Minibinder design against CutA1 from Methanococcus voltae

The binder covers a mostly helical surface of the divalent ion tolerance protein CutA1, where two helical stretches and nearby loops present a mix of hydrophobic, polar and charged side chains. All structures and effects described here are predicted, and none rests on a binding measurement.

Target sequence: MILIYSTFPSLNSAKSISELLLEKKLIFCANFWEHNSLYLGKTSDTLDYNEKILKNMDDGNSQIITSYEVGVVYKTSSKNWNELCNLFSEIHPYSTPILLKINVEELNSEFKEHLSNYGFK

Starting binder, 88 residues: MSFEEVVEAARHSEEIIRAFLKIDGIEGEVEVRPSRDEDGQFVLDSKIYLPKDVDPEALARFLSALSKHARRIARKEPNLRLRILIIQ

Predicted structure:
Amino acid sequence: MILIYSTFPSLNSAKSISELLLEKKLIFCANFWEHNSLYLGKTSDTLDYNEKILKNMDDGNSQIITSYEVGVVYKTSSKNWNELCNLFSEIHPYSTPILLKINVEELNSEFKEHLSNYGFK
Amino acid sequence: MSFEEVVEAARHSEEIIRAFLKIDGIEGEVEVRPSRDEDGQFVLDSKIYLPKDVDPEALARFLSALSKHARRIARKEPNLRLRILIIQ
Repeated sequence: MILIYSTFPSLNSAKSISELLLEKKLIFCANFWEHNSLYLGKTSDTLDYNEKILKNMDDGNSQIITSYEVGVVYKTSSKNWNELCNLFSEIHPYSTPILLKINVEELNSEFKEHLSNYGFK
Repeated sequence: MSFEEVVEAARHSEEIIRAFLKIDGIEGEVEVRPSRDEDGQFVLDSKIYLPKDVDPEALARFLSALSKHARRIARKEPNLRLRILIIQ
């Protein structure tokens, strides 16, 4: 079992992509939540989606960006990682999205059995 | 490319374009079918049905994603291309 973390610009994009992945049986479930983010940007960058400049940095070239986003965690099998990467390269709305693979060391036996009933492990 | 591979490419492209519509919240329909051009080369003929009152920003994002998808097909398979017809 693995977890995959990504972020999206809206609830609708997170939900629509999650539904597609469920329909393809590439994920067992998706958990998502709305949040705000702070991160580095360059003053030369074009803002996109919900991005706003929080402040300019003293170096004159950097800024702190704030944005509304939706975080998503997918539960799936390790074997689906490459296919998910390829699909996200085609459909993810961000130009440079994060896609983190997190290996699950252990999980409770009842949930492990539950996953296997749907063809995930 | 075999005909079976073109059929699968059409199915995949239709799925991707349908996802773009959903991501941008556009209520539309898409059909992608294998076909041949005037020179007998395989093409993917896409028909995309859009409502008349699509939000301009959503439409711009959709058209950008669609253009990127078309270029990706052409790079992967030099003898295959996506033809696009948008119907409102």

The binder's first helix lies against target Ile17, Leu20 and Ile91, while its second reaches target Tyr49, Ser89 and Glu90. Each design is built on and compared with the template, meaning the best design so far. Changes are always in the binder.

The first design combines Arg61 to Tyr with Lys68 to Met, both in the second helix, and is predicted to diminish binding sharply. In the template, Arg61 forms a salt bridge with target Asp48 and rests on Tyr49, while Lys68 just grazes target Ser89. The variant has no reliable docked position. Losing two positive charges may matter, but neither change is tested alone.

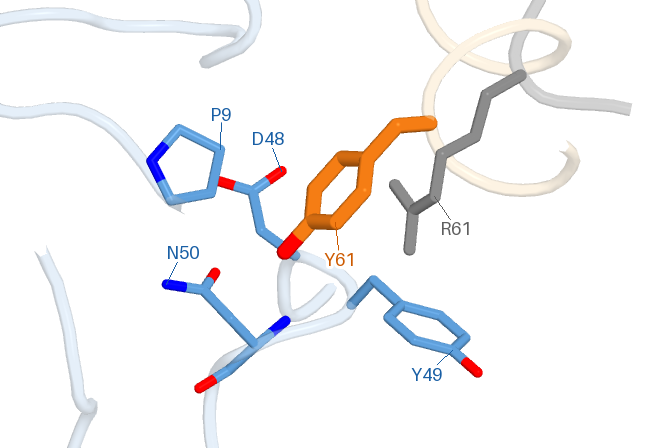
Arg61 to Tyr near target Asp48 and Tyr49, with the old side chain gray, the new one orange and target residues blue. In every panel, a dashed line is a polar contact in that particular model; the text follows the consensus of the predictions, so the two can differ.

Ala19 to Leu and Asp24 to Glu together are predicted to boost binding. The small alanine in the first helix hardly reaches target Leu20 and Ile91, whereas leucine nestles against target Ser16, Ile17 and Ile91. Glu24 has no lasting contact, and the binder's backbone hydrogen bonds to target Asn12 disappear. Better filling of a hydrophobic patch is the likely gain, though the pair is not separated. This design becomes the template.

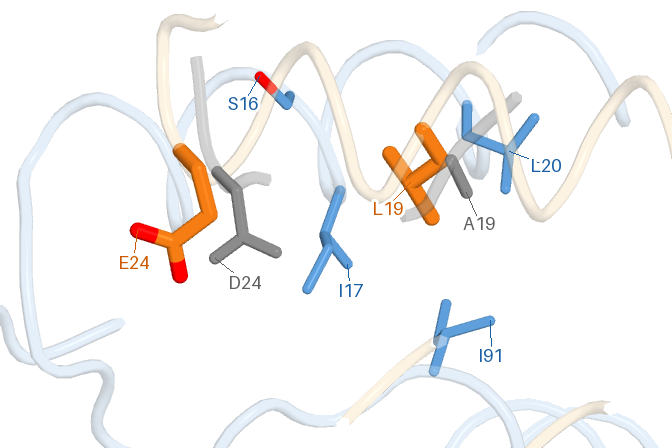
Ala19 to Leu and Asp24 to Glu, with target Ser16, Ile17, Leu20 and Ile91.

His69 to Lys, in the second helix, is predicted to boost binding on its own. Histidine only brushes target Glu90, but lysine forms a salt bridge with it. A longer, dependably positive side chain appears to suit this acidic spot, and Lys69 joins the template.

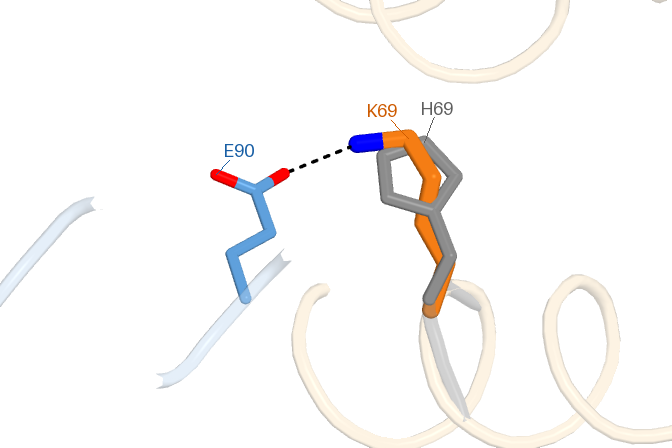
His69 to Lys beside target Glu90.

With Glu15 to Asn, in the first helix, the prediction is diminished binding. Glutamate lies against target Leu20 and pairs with Lys24. Asparagine, shorter and neutral, keeps neither contact, which suggests that reach and charge are both useful here. Glu15 stays.

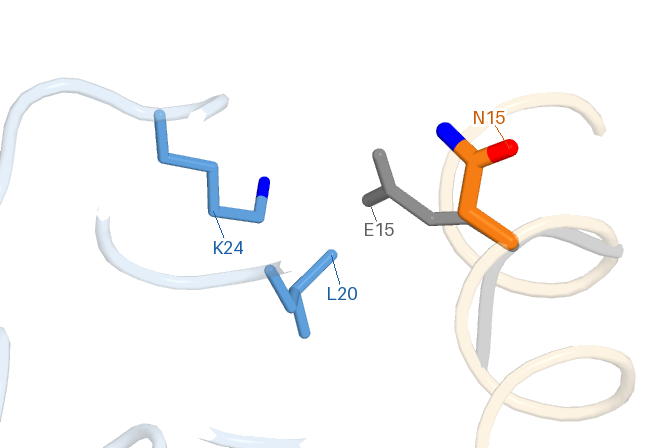
Glu15 to Asn near target Leu20 and Lys24.

Pairing Ile16 to Val with Lys76 to Thr leaves predicted binding about the same. Valine, one carbon smaller, still touches target Ile91 from the first helix. Position 76, in the second helix, has no stable target contact with either side chain. The template is kept.

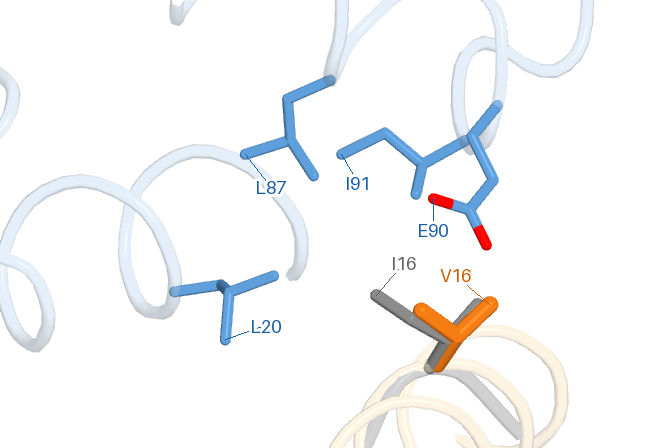
Ile16 to Val among target Leu20, Leu87, Glu90 and Ile91.

The next design takes Ile16 to Val and Lys76 to Thr along with Gln41 to Leu, and is predicted to make little difference. Val16 again preserves the contact with target Ile91, and positions 41 and 76 do not engage the target. None of the three is adopted.

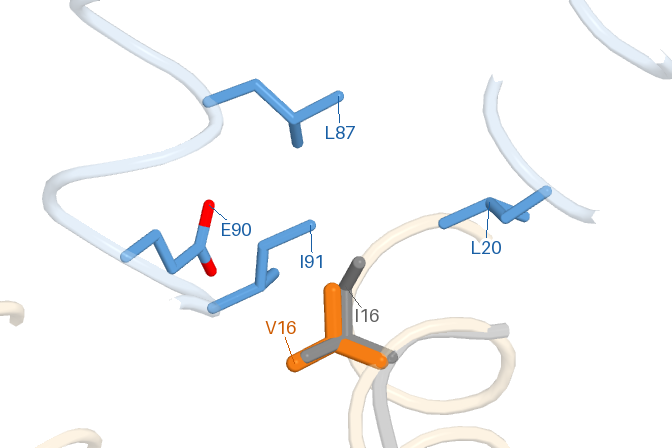
Ile16 to Val, with target Leu20, Leu87, Glu90 and Ile91.

Ser64 to Ala has no clear effect on predicted binding. Although alanine generally favors helices, neither residue holds a target contact from this spot in the second helix. Ser64 remains.

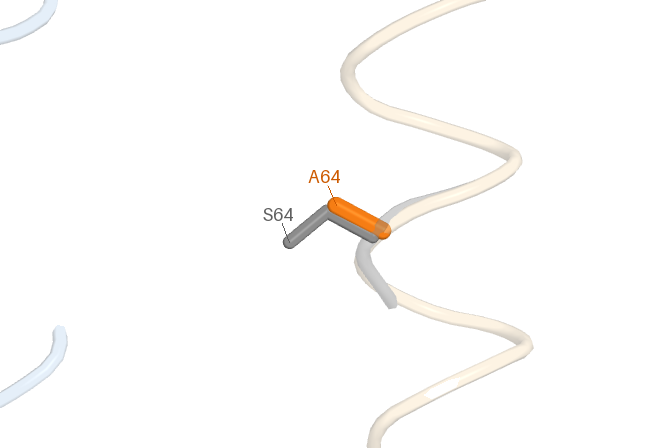
Ser64 to Ala, with no target residue close enough to draw.

Glu15 to Tyr, Ile23 to Val and Arg61 to Glu are together predicted to diminish binding greatly. Tyr15 still meets target Leu20 but gives up the salt bridge to Lys24. Glu61 stays on target Tyr49 while bringing a negative charge close to Asp48. Val23 keeps the contacts with target Ser13 and Ile17 and adds Pro93. The two charge changes are the likelier culprits, though the blame cannot be divided. The template stands.

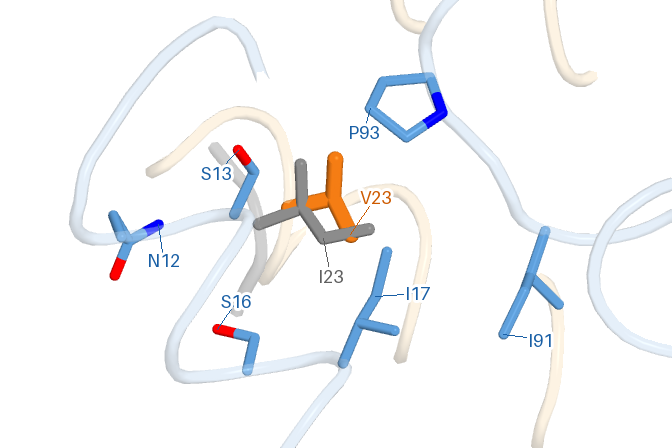
Ile23 to Val, with target Asn12, Ser13, Ser16, Ile17, Ile91 and Pro93.

Predicted binding is essentially unchanged by Gln41 to Leu alone. This position in the binder's second strand has no persistent target contact, whether polar or hydrophobic, and the change is set aside.

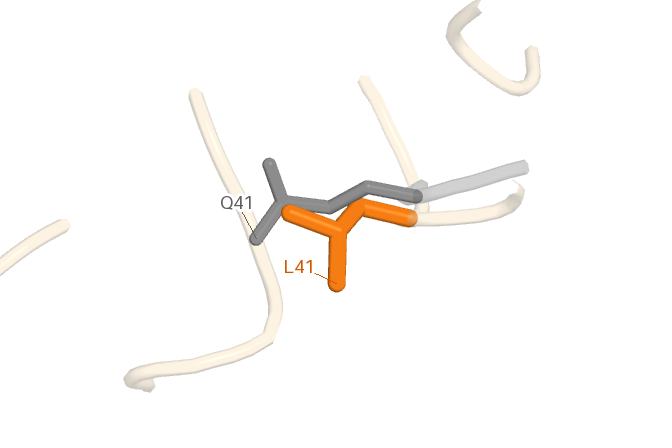
Gln41 to Leu, with no target residue near enough to show.

Combining Ser64 to Ala with Lys76 to Thr also leaves predicted binding level. Neither position grips the target before or after, and the template stays as it is.

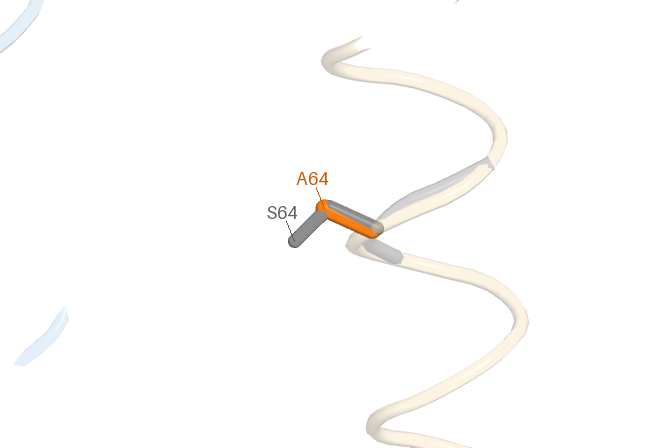
Ser64 to Ala, without any target residue in drawing range.

A design with Arg11 to Lys, Leu63 to Arg and Arg72 to Tyr is predicted to boost binding. In the first helix, Arg11 sits near the likewise positive target Lys24, an encounter that Lys11 avoids. In the second, Tyr72 loses arginine's hydrogen bond to target Ser89 but still lies against Ser89 and Glu90, and position 63 remains out of contact. Elsewhere, binder Lys22 gains contact with target Ser16 and a salt bridge to Glu19, and binder Lys68 gains a hydrogen bond to the backbone of target His92. Reduced repulsion and a slightly different fit may both help. No single change can be credited, and all three enter the template.

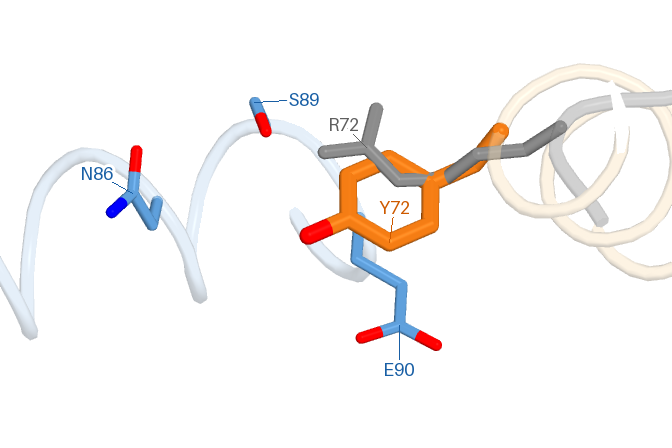
Arg72 to Tyr beside target Asn86, Ser89 and Glu90.

Phe20 to Ile with Ile23 to Leu, both in the first helix, is predicted to diminish binding steeply. The phenylalanine ring rests on target Ile91, a contact that isoleucine fails to hold. Leu23 still meets target Ser13 and Ile17, but binder Leu19 loses touch with Ile17. The reshaped hydrophobic face seems to fit less snugly, and both changes are dropped.

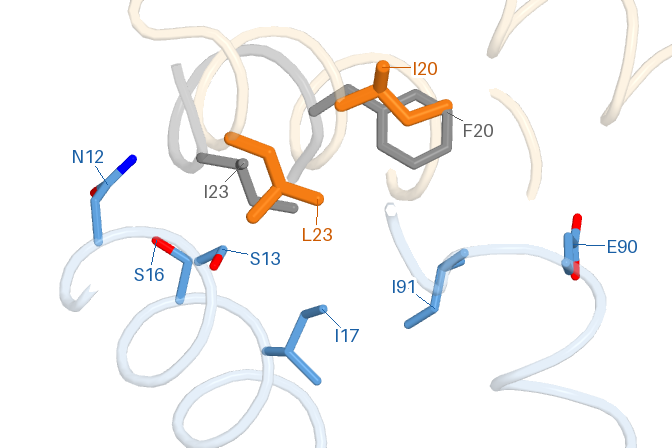
Phe20 to Ile and Ile23 to Leu, with target Ser13, Ile17 and Ile91 among the residues drawn.

For Phe20 to Met with Lys22 to Pro, the prediction is much diminished binding. Methionine also misses target Ile91. Proline keeps lysine's contact with target Ser16 but loses the salt bridge to Glu19, and may distort the helix. Binder Lys68 lets go of the backbone of target His92 and Tyr94. New contacts from binder Ile23 to target Pro93 and binder Glu24 to target Tyr49 apparently do not compensate, so the template is retained.

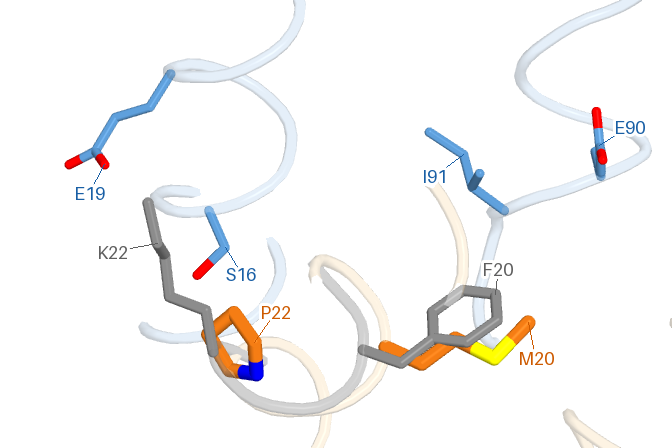
Phe20 to Met and Lys22 to Pro, with target Ser16, Glu19, Glu90 and Ile91.

Ile16 to Lys plus Lys22 to Ser is predicted to diminish binding severely. No dependable complex emerges, so the explanation rests on the old contacts. Lysine would put a charge where isoleucine meets hydrophobic target Ile91, and serine cannot replace the salt bridge to target Glu19. Neither is kept.

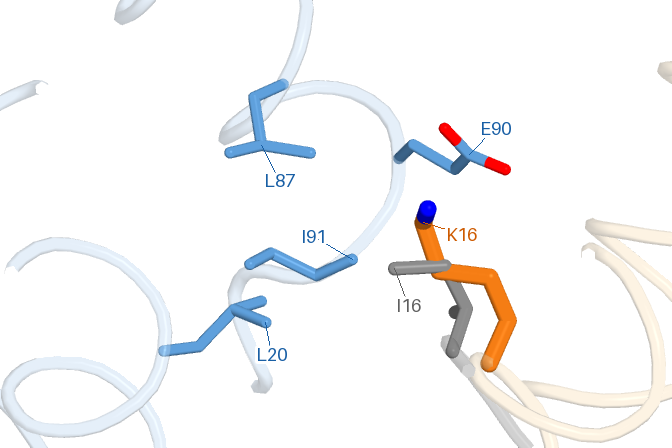
Ile16 to Lys near target Leu20, Leu87, Glu90 and Ile91.

Phe20 to Pro is by itself predicted to diminish binding drastically, and the binder's placement becomes uncertain. Proline removes the ring that covers target Ile91 and lacks the backbone NH needed for helical hydrogen bonding, so both packing and the helix may suffer. Phe20 stays.

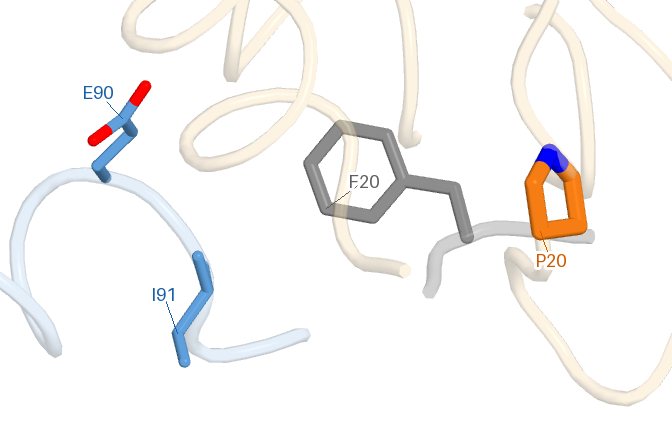
Phe20 to Pro, laid onto the template's pose, with target Glu90 and Ile91.

Ile16 to Lys, Leu19 to Ile and Arg61 to Gln jointly give a prediction of heavily diminished binding. No trustworthy binding arrangement is found. In the template, these positions touch target Ile91, the Ser16, Ile17 and Ile91 patch, and Tyr49, respectively. Lys16 is again a suspect, but isoleucine's branching near the backbone or the lost charge at 61 could contribute. The changes are discarded.

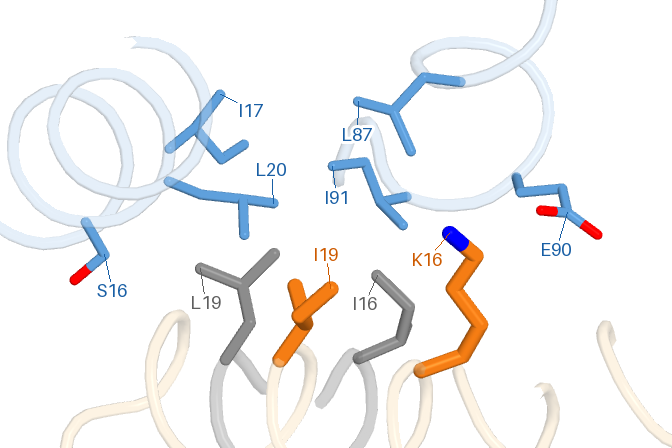
Ile16 to Lys and Leu19 to Ile, with target Ile17, Leu20 and Ile91 among the residues drawn.

The best design overall carries Arg11 to Lys, Ala19 to Leu, Asp24 to Glu, Leu63 to Arg, His69 to Lys and Arg72 to Tyr. It is predicted to boost binding greatly over the starting binder, with a confidently modelled interface.

Final sequence: MSFEEVVEAAKHSEEIIRLFLKIEGIEGEVEVRPSRDEDGQFVLDSKIYLPKDVDPEALARFRSALSKKARYIARKEPNLRLRILIIQ

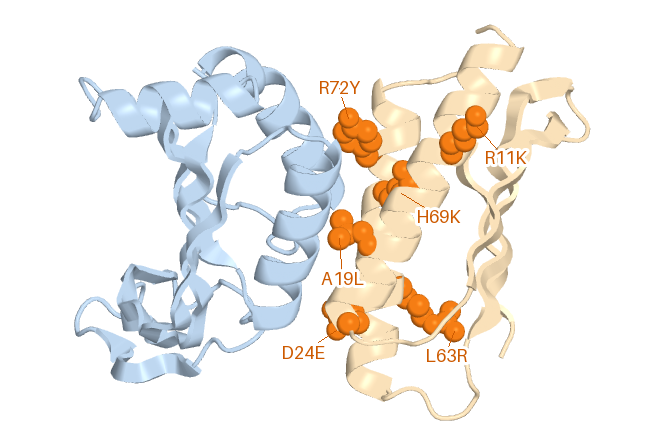
The final complex, with the target pale blue, the binder pale orange and side chains that differ from the start as orange spheres.

The predictions favor a hydrophobic face on the binder's first helix, with Ile16, Leu19, Phe20 and Ile23 covering target Ile17 and Ile91. Valine appears tolerated at 16, while every design replacing Phe20 fares much worse. Around this core they favor complementary charges: binder Glu15 for target Lys24, binder Lys22 for target Glu19, and binder Lys69 for target Glu90. Binder His12 also hydrogen bonds to Glu90. From the second helix, Arg61 rests on target Tyr49, Lys68 bonds to the backbone of target His92 and Tyr94, and Tyr72 covers target Ser89 and Glu90.

The predictions argue against proline in the first helix and loss of the acid at 15. On the weaker evidence of combined changes, they also disfavor lysine at 16, giving up Lys22 or Arg61, and placing a negative charge near target Asp48. The changes tried at 41, 64 and 76 offer no predicted gain.